Mutational analysis of a nanobody designed against ketohydroxyglutarate aldolase

The binder covers a mostly helical surface of ketohydroxyglutarate aldolase from Weeksellaceae, where charged side chains lie beside exposed nonpolar and aromatic ones. The binder is a 114-residue nanobody (VHH) that reaches this surface with all three of its CDR loops. All structures and binding effects described here are model predictions, and experiments might show something different.

Target sequence: MDAIIKTIETYPIIPIYYHDDPGKCIEALERSYLAGIRVFEFVNRGEKSQENFKKLIDYRNTYAKEMILGIGTIMSKVQAGAFIGLDADFLVSPVVLPEIAMVAEAHNKIWIPGAMTPTEIALGSNLGAKMIKIFPASVVGTSFLKGIKPLFPHLKFMVTGGIASEAEVIKNWLTAGASAVGLGEALLKQLQNPEEFHKLISQFIL

Starting nanobody sequence: QVQLVESGGGLVQAEGSLRLSCLVSGDLFRNSELGWYRQAPGKQREFVARILAAGITAYADSVRGRFTISKDNSKKTLYLQMGSLQPEDTAVYYCRLYFLKSYWGQGTQVTVSS

A model of the two together, with the target as the first chain:
């Protein structure tokens, strides 16, 4: 369990991706891995989410064994159970729900709930979360994270939403106290040029 | 250490065929993106075809339907089967392996005469 958090801290740039086409999903995962990504978040967003996630797990087990592969947009215990059954390495939720925390704990899975307020952060912490997702990052800004982190000195933070895939922007978030940065829409541009993506990522590998 | 050695180039008549091979040393062959690029005299190096570790292929529009990329993991060899060759296909063909950075072969000359 601690090994996943350590890997996230070592490889703090995390692609967040969904597509209905399984070939696109595999390409995104492979090109991310070849560029040096070791933590990847797929998203429970469409009708193909479970099917395509299983294909990604199969790809990881064959070709990219060091990739930590998680699933986002987990909104219920039923969804959590389904993706745990597909061998998700970690779960991410936009919400703080006790039923998801309980399922994650029962299976020794890392759960990263989403929050925008000190009360939600405290709730996630009290439910056993060791990492909290701040979303949308572009709306709250680095000042929010700087202010909130001293109140929760033992928590780790992942920031996602509206973050440009530029070294200075990413560095500002990490300096403000983020342990990881999620790149959703910006990832699409990087998939077309993996060598430039590697140049970006390698600056932040610890 | 990764080394890539191309072979199979040569002189061929228009509409002819050639098969290029690229032998790859080291441990990265199976789990890397592999590809072929080419450089005609006075031109920049351009993409021809690539194959992902999972076997998913892509081709430049100028070669789609005429060229086929494939690989043999047991022989650590990447192939390019080139059919319906035209003088415009004349170039030095380079093998590429991508894993964190690009690894390139020395190239093999393909010359298509009219």
């Amino acid at each position: 369990m601690d090994a996943i958090i350590k890997t996230i801290e070592t490889y703090p740039i995390i692609p967040i991706y969904y597509h209905d086409d399984p070939g696109k999903c595999i390409e995104a995962l492979e090109r991310s891995y070849l560029a040096g990504i070791r933590v990847f978040e797929f998203v429970n967003r469409g009708e193909k989410s479970q099917e395509n996630f299983k294909k990604l797990i199969d790809y990881r087990n064959t070709y990219a064994k060091e990739m930590i592969l998680g699933i986002g947009t987990i909104m219920s215990k039923v969804q959590a159970g389904a993706f745990i059954g597909l061998d998700a390495d970690f779960l991410v939720s936009p919400v703080v729900l006790p039923e998801i925390a309980m399922v994650a704990e029962a299976h020794n899975k890392i759960w990263i709930p989403g929050a925008m307020t000190p009360t939600e952060i405290a709730l996630g912490s009290n439910l056993g979360a060791k990492m909290i997702k701040i979303f949308p990052a572009s709306v709250v800004g680095t000042s929010f994270l700087k202010g909130i982190k001293p109140l929760f000195p033992h928590l780790k933070f992942m920031v996602t939403g509206g973050i440009a895939s530029e070294a200075e922007v990413i560095k500002n978030w990490l300096t403000a106290g983020a342990s990881a940065v999620g790149l959703g829409e910006a990832l699409l541009k990087q998939l077309q040029n993996p060598e430039e993506f590697h140049k970006l990522i390698s600056q932040f590998i610890l | 250490q990764v080394q890539l050695v191309e072979s199979g180039g040569g002189l061929v008549q228009a509409e002819g065929s050639l098969r290029l091979s690229c032998l790859v040393s080291g441990d990265l062959f199976r789990n890397s993106e592999l590809g072929w690029y080419r450089q005609a005299p006075g031109k920049q190096r351009e993409f021809v075809a690539r194959i992902l570790a999972a076997g998913i292929t892509a081709y430049a529009d100028s070669v789609r339907g005429r060229f086929t990329i494939s690989k043999d993991n047991s022989k650590k060899t990447l192939y390019l089967q080139m059919g319906s060759l035209q003088p415009e296909d004349t170039a030095v063909y380079y093998c590429r392996l991508y894993f964190l950075k690009s690894y390139w072969g020395q190239g093999t000359q393909v010359t298509v005469s009219s």

Residues are numbered sequentially along each chain, not by an antibody numbering scheme. In the starting complex, CDR2 lies against target residues G23, I26, E27, E30, Y59 and Y63. CDR1 pairs with target R31, and CDR3 covers target Y33, L34, P194, E195 and H198. Each candidate carries one mutation in the nanobody and is compared with the template, the best design up to that point, which is initially the starting sequence.

1. I56R is predicted to weaken binding greatly. In the template, I56 of CDR2 rests on target G23 and I26, whereas the candidate cannot be placed on the target with confidence. A long, charged side chain is probably a poor match for this small nonpolar patch. The template keeps I56.

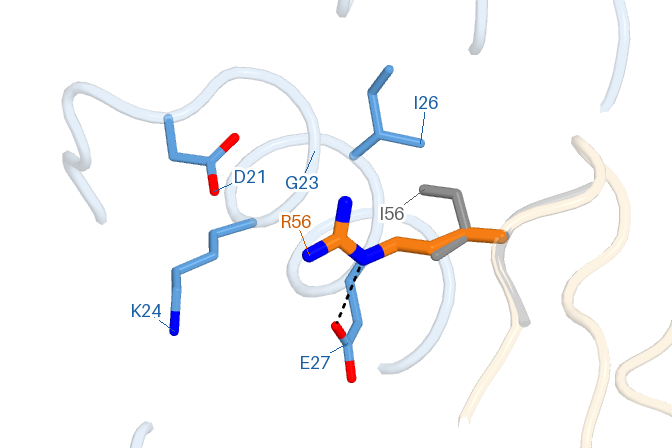
The I56R site with target D21, G23, K24, I26 and E27, showing the old side chain in gray, the new one in orange and target residues in blue. Here and below, any dashes link polar atoms that lie close in one sampled model; the discussion ignores those that don't recur across predictions.

2. With A54I, computed binding goes down sharply. The methyl group of A54 in CDR2 sits against target Y59, and no reliable complex emerges once it is enlarged. Isoleucine is also nonpolar, so its bulk and branching are the likely problem. The mutation is dropped.

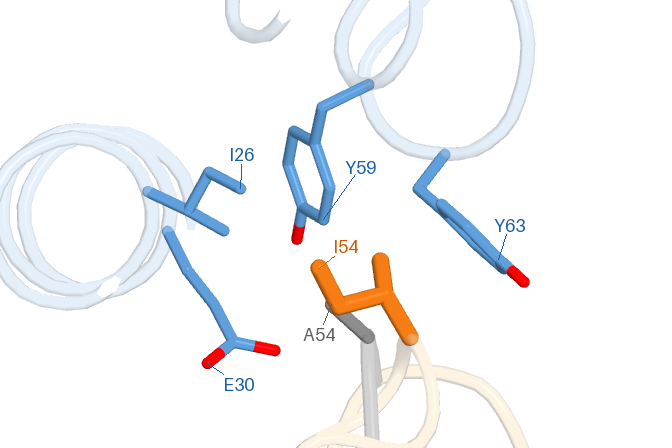
The A54I site with target I26, E30, Y59 and Y63.

3. A54E is predicted to impair binding severely. It replaces the same contact with target Y59 and leaves the binding geometry uncertain. Glutamate brings a negative charge near target E30, but the feature it shares with isoleucine is greater size, which suggests limited room here. A54 stays.

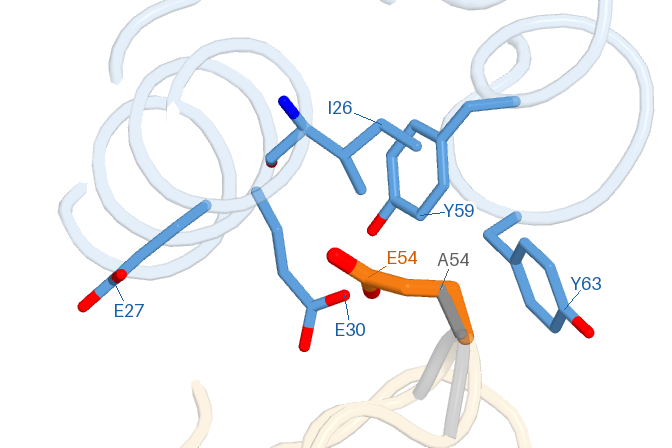
A54E laid onto the template's pose, with target I26, E27, E30, Y59 and Y63.

4. For L52I, predicted binding is greatly reduced. L52 of CDR2 lies against target E27 and E30, while its isomer yields no dependable pose. Size and polarity are essentially the same, so moving the branch closer to the backbone may crowd the loop or restrict its shape. The template is retained.

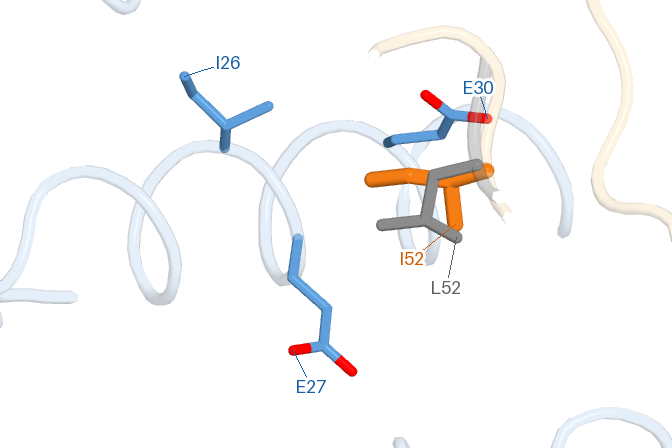
The L52I site with target I26, E27 and E30.

5. L100A is predicted to be harmful. Both residues at this CDR3 position form a backbone-to-backbone hydrogen bond with target L34 and touch target H198. Elsewhere, binder Y98 loses its packing against target E195, and binder L52 gains contact with target I26. The shorter side chain may cover H198 less well and support the loop less firmly. Leucine is kept.

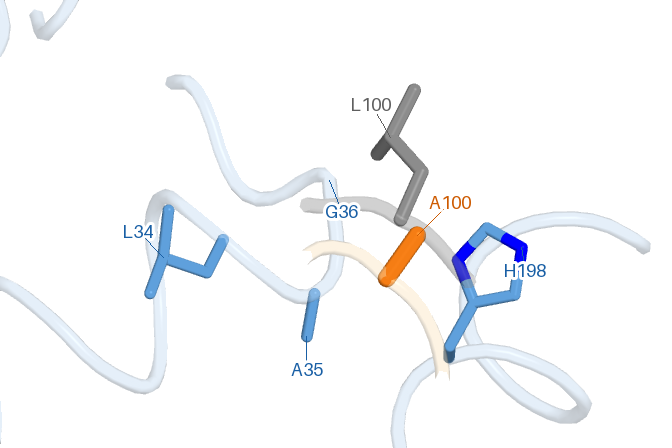
The L100A site with target L34, A35, G36 and H198.

6. Computed binding falls steeply with E33Q. In the template, E33 of CDR1 forms a salt bridge with target R31, and the candidate has no well-defined position on the target. Glutamine has nearly the same shape but is neutral, which points to the negative charge as the important feature. E33 remains in place.

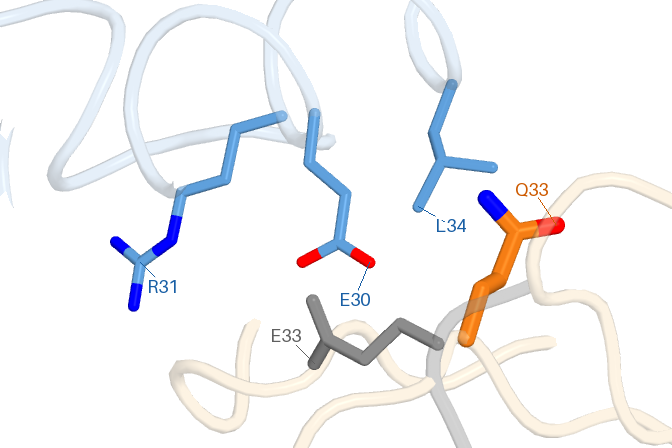
The E33Q site with target E30, R31 and L34.

7. Y98E is predicted to be very harmful. Y98 of CDR3 lies against target L34, P194 and E195 and forms a hydrogen bond with the backbone of P194. With glutamate, the model gives no trustworthy complex. Losing the ring and placing an acid near target E195 could both contribute. The candidate is set aside.

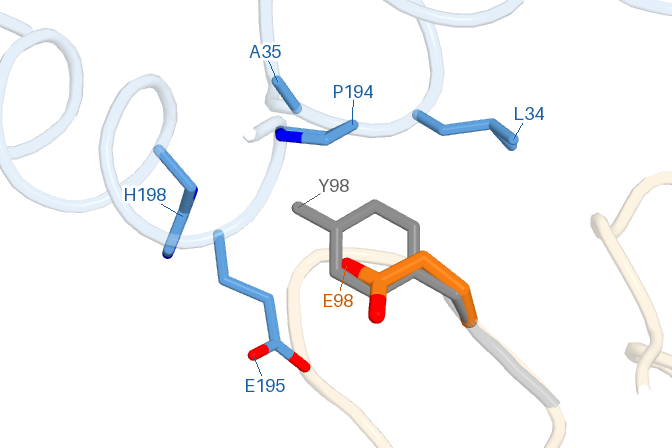
Y98E laid onto the template's pose, with target L34, A35, P194, E195 and H198.

8. L52G is predicted to strengthen binding. Where leucine rests on target E27 and E30, glycine only grazes E30, so added contact does not account for the gain. Removing a hydrophobic group from beside two carboxylates may help, as may the extra backbone freedom in CDR2. This candidate becomes the template.

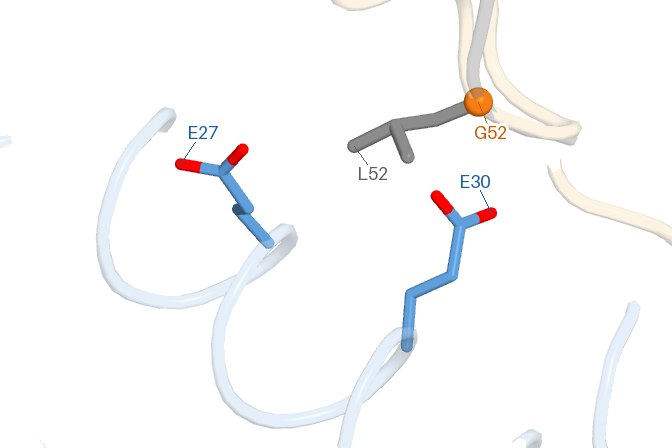
The L52G site with target E27 and E30.

9. With F99H, predicted binding is improved. In the current template, F99 of CDR3 contacts target L34, and histidine does the same. The contacts therefore do not explain the difference, although a smaller, more polar side chain may suit a position that is only partly buried. H99 joins G52 in the template.

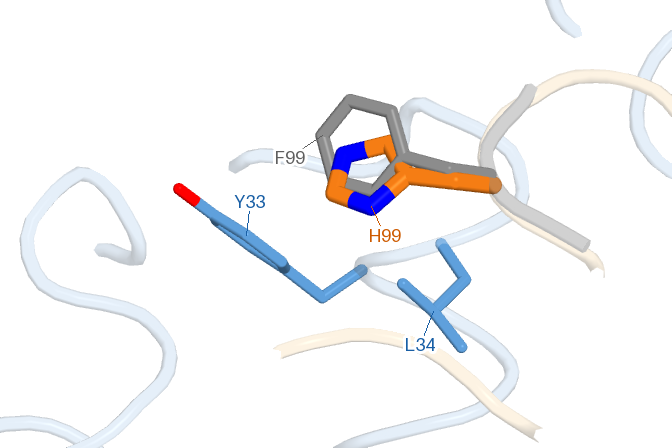
The F99H site with target Y33 and L34.

10. R50D is predicted to weaken binding drastically. R50 of CDR2 forms a salt bridge with target E27 and also lies against target R31, despite their like charges. The aspartate candidate lacks a credible pose. Although an acid might complement R31, this one is short and would be expected to repel E27. The template keeps R50.

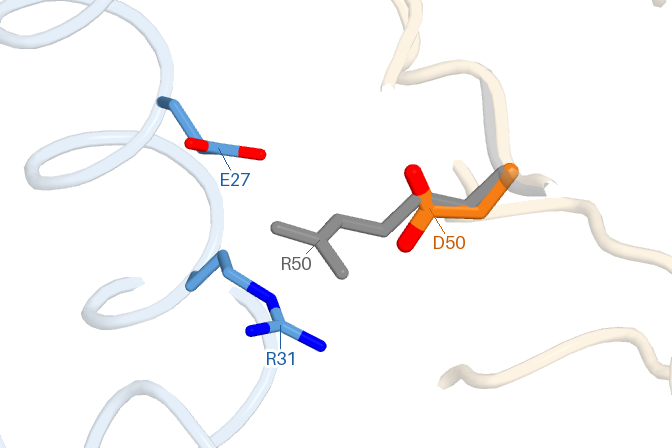
R50D laid onto the template's pose, with target E27 and R31.

11. Computed binding goes up markedly with Y98F. Removing the hydroxyl group gives up the hydrogen bond to the backbone of target P194, but the ring keeps its contacts with target L34, P194 and E195 and adds A35. Together with Y98E, this suggests that the site prefers a nonpolar ring. Burying the hydroxyl may cost more than its hydrogen bond returns. F98 is carried forward with G52 and H99.

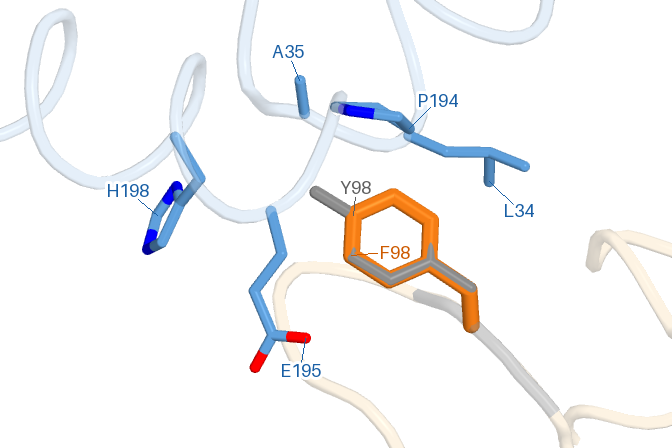
The Y98F site with target L34, A35, P194, E195 and H198.

12. I56S is predicted to impair binding. In this template, I56 makes only light contact with target G23 and I26, and serine has no persistent contact with the target. Since arginine also fares poorly here, even a loosely packed hydrophobic group appears useful. Isoleucine is retained.

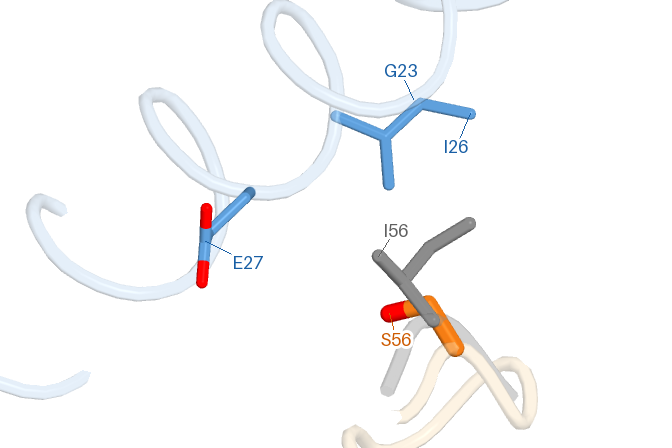
The I56S site with target G23, I26 and E27.

13. For H99N, predicted binding is essentially unchanged. Asparagine contacts target L34 just as histidine does. An aromatic ring thus seems unnecessary, consistent with a preference for a modest, polar side chain at this position. With no clear gain, the template keeps H99.

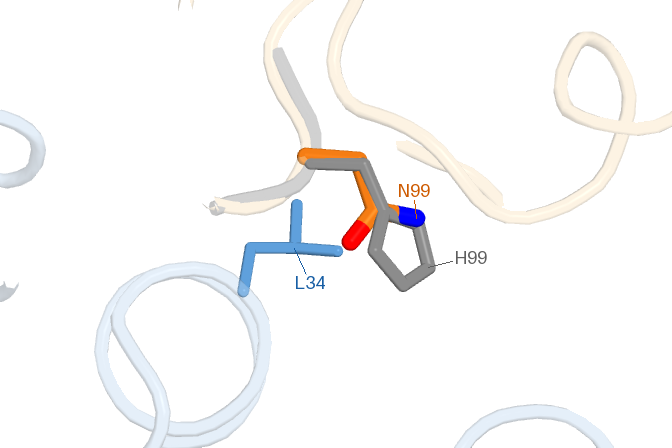
The H99N site with target L34.

14. With G52P, computed binding drops substantially. Proline, like glycine, only brushes target E30, but neighboring contacts shift. The backbone of binder A54 gains a hydrogen bond to E30, binder I56 settles on target G23, and binder E33 comes close to the like charge of E30. That repulsion and a stiffer loop may outweigh the new contacts. The results with leucine, isoleucine and proline all fit a need for flexibility here, and G52 stays.

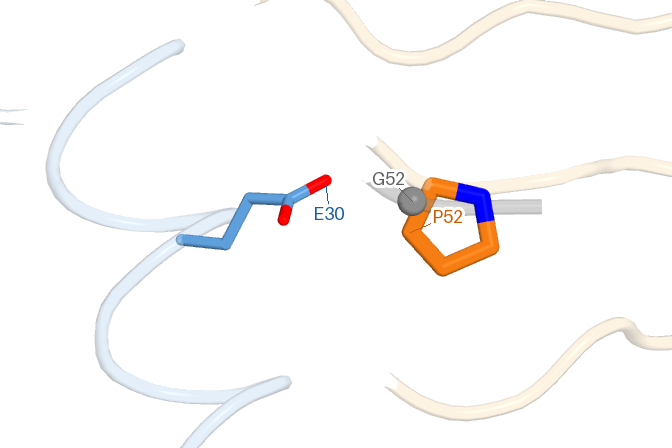
The G52P site with target E30.

15. L100Y is predicted to be harmless, leaving binding about the same. Tyrosine preserves the backbone hydrogen bond with target L34 and the contact with H198. It also reaches target A35 and G36 and forms a hydrogen bond with target R38, yet these additions bring no net benefit. Given the loss with alanine, leucine-sized bulk may be sufficient. The template is left as it is.

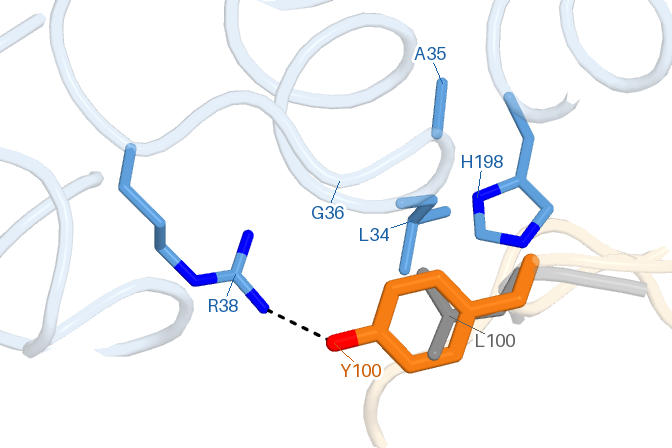
The L100Y site with target L34, A35, G36, R38 and H198.

16. R50N strongly reduces predicted binding. Asparagine scarcely reaches target E27 or R31, and the salt bridge is lost. Binder R96 is no longer close to the like charge of target R31, and binder I56 gains packing on target I26, but binder E33 now lies near the acidic target E30. Both a neutral and an acidic replacement are unfavorable, so the reach and positive charge of arginine probably matter. R50 is kept.

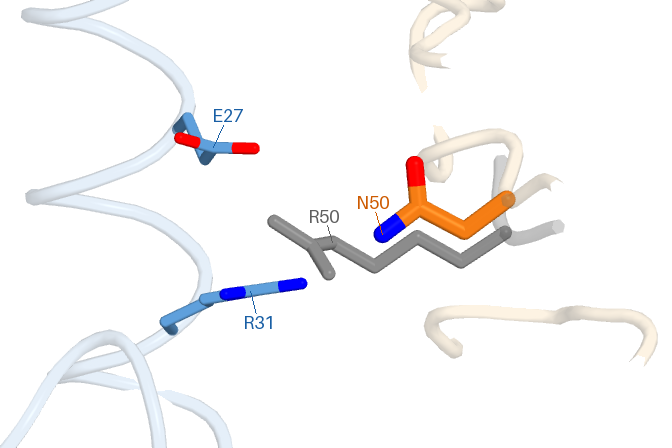
The R50N site with target E27 and R31.

The best design overall is candidate 11, which combines L52G, F99H and Y98F. Its predicted binding is greatly improved over the starting nanobody, and its interface is modelled with confidence.

Final nanobody sequence: QVQLVESGGGLVQAEGSLRLSCLVSGDLFRNSELGWYRQAPGKQREFVARIGAAGITAYADSVRGRFTISKDNSKKTLYLQMGSLQPEDTAVYYCRLFHLKSYWGQGTQVTVSS

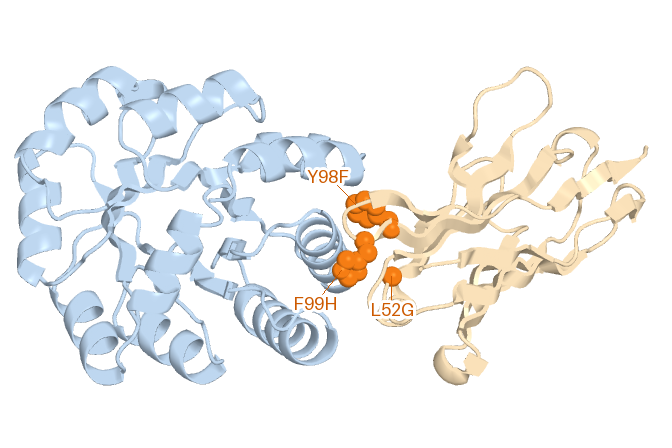
The whole final complex, with the target in pale blue, the binder in pale orange and the side chains that differ from the start as orange spheres.

On this target, the predictions favor a binder that combines two salt bridges with a nonpolar anchor. Binder E33 supplies the acid for target R31, and binder R50 supplies a long, basic side chain for target E27. The anchor is F98, an aromatic ring without a hydroxyl, set among target L34, A35, P194 and E195. Beside it, position 99 does best with a polar residue such as histidine or asparagine, and position 100 with a large one such as leucine or tyrosine against target H198. Hydrogen bonds from the backbones of binder A53 and L100 to target E30 and L34, respectively, and from binder S102 to target E195 complete the modelled interface, although their contributions are not tested separately.

In CDR2, the predictions favor glycine at 52, a small side chain at 54 against target Y59 and Y63, and a hydrophobic one at 56 near target G23 and I26. They argue against removing the charge at 33 or 50, placing an acid at 98, enlarging 54, using isoleucine or proline at 52, making 56 polar, or trimming 100 to alanine.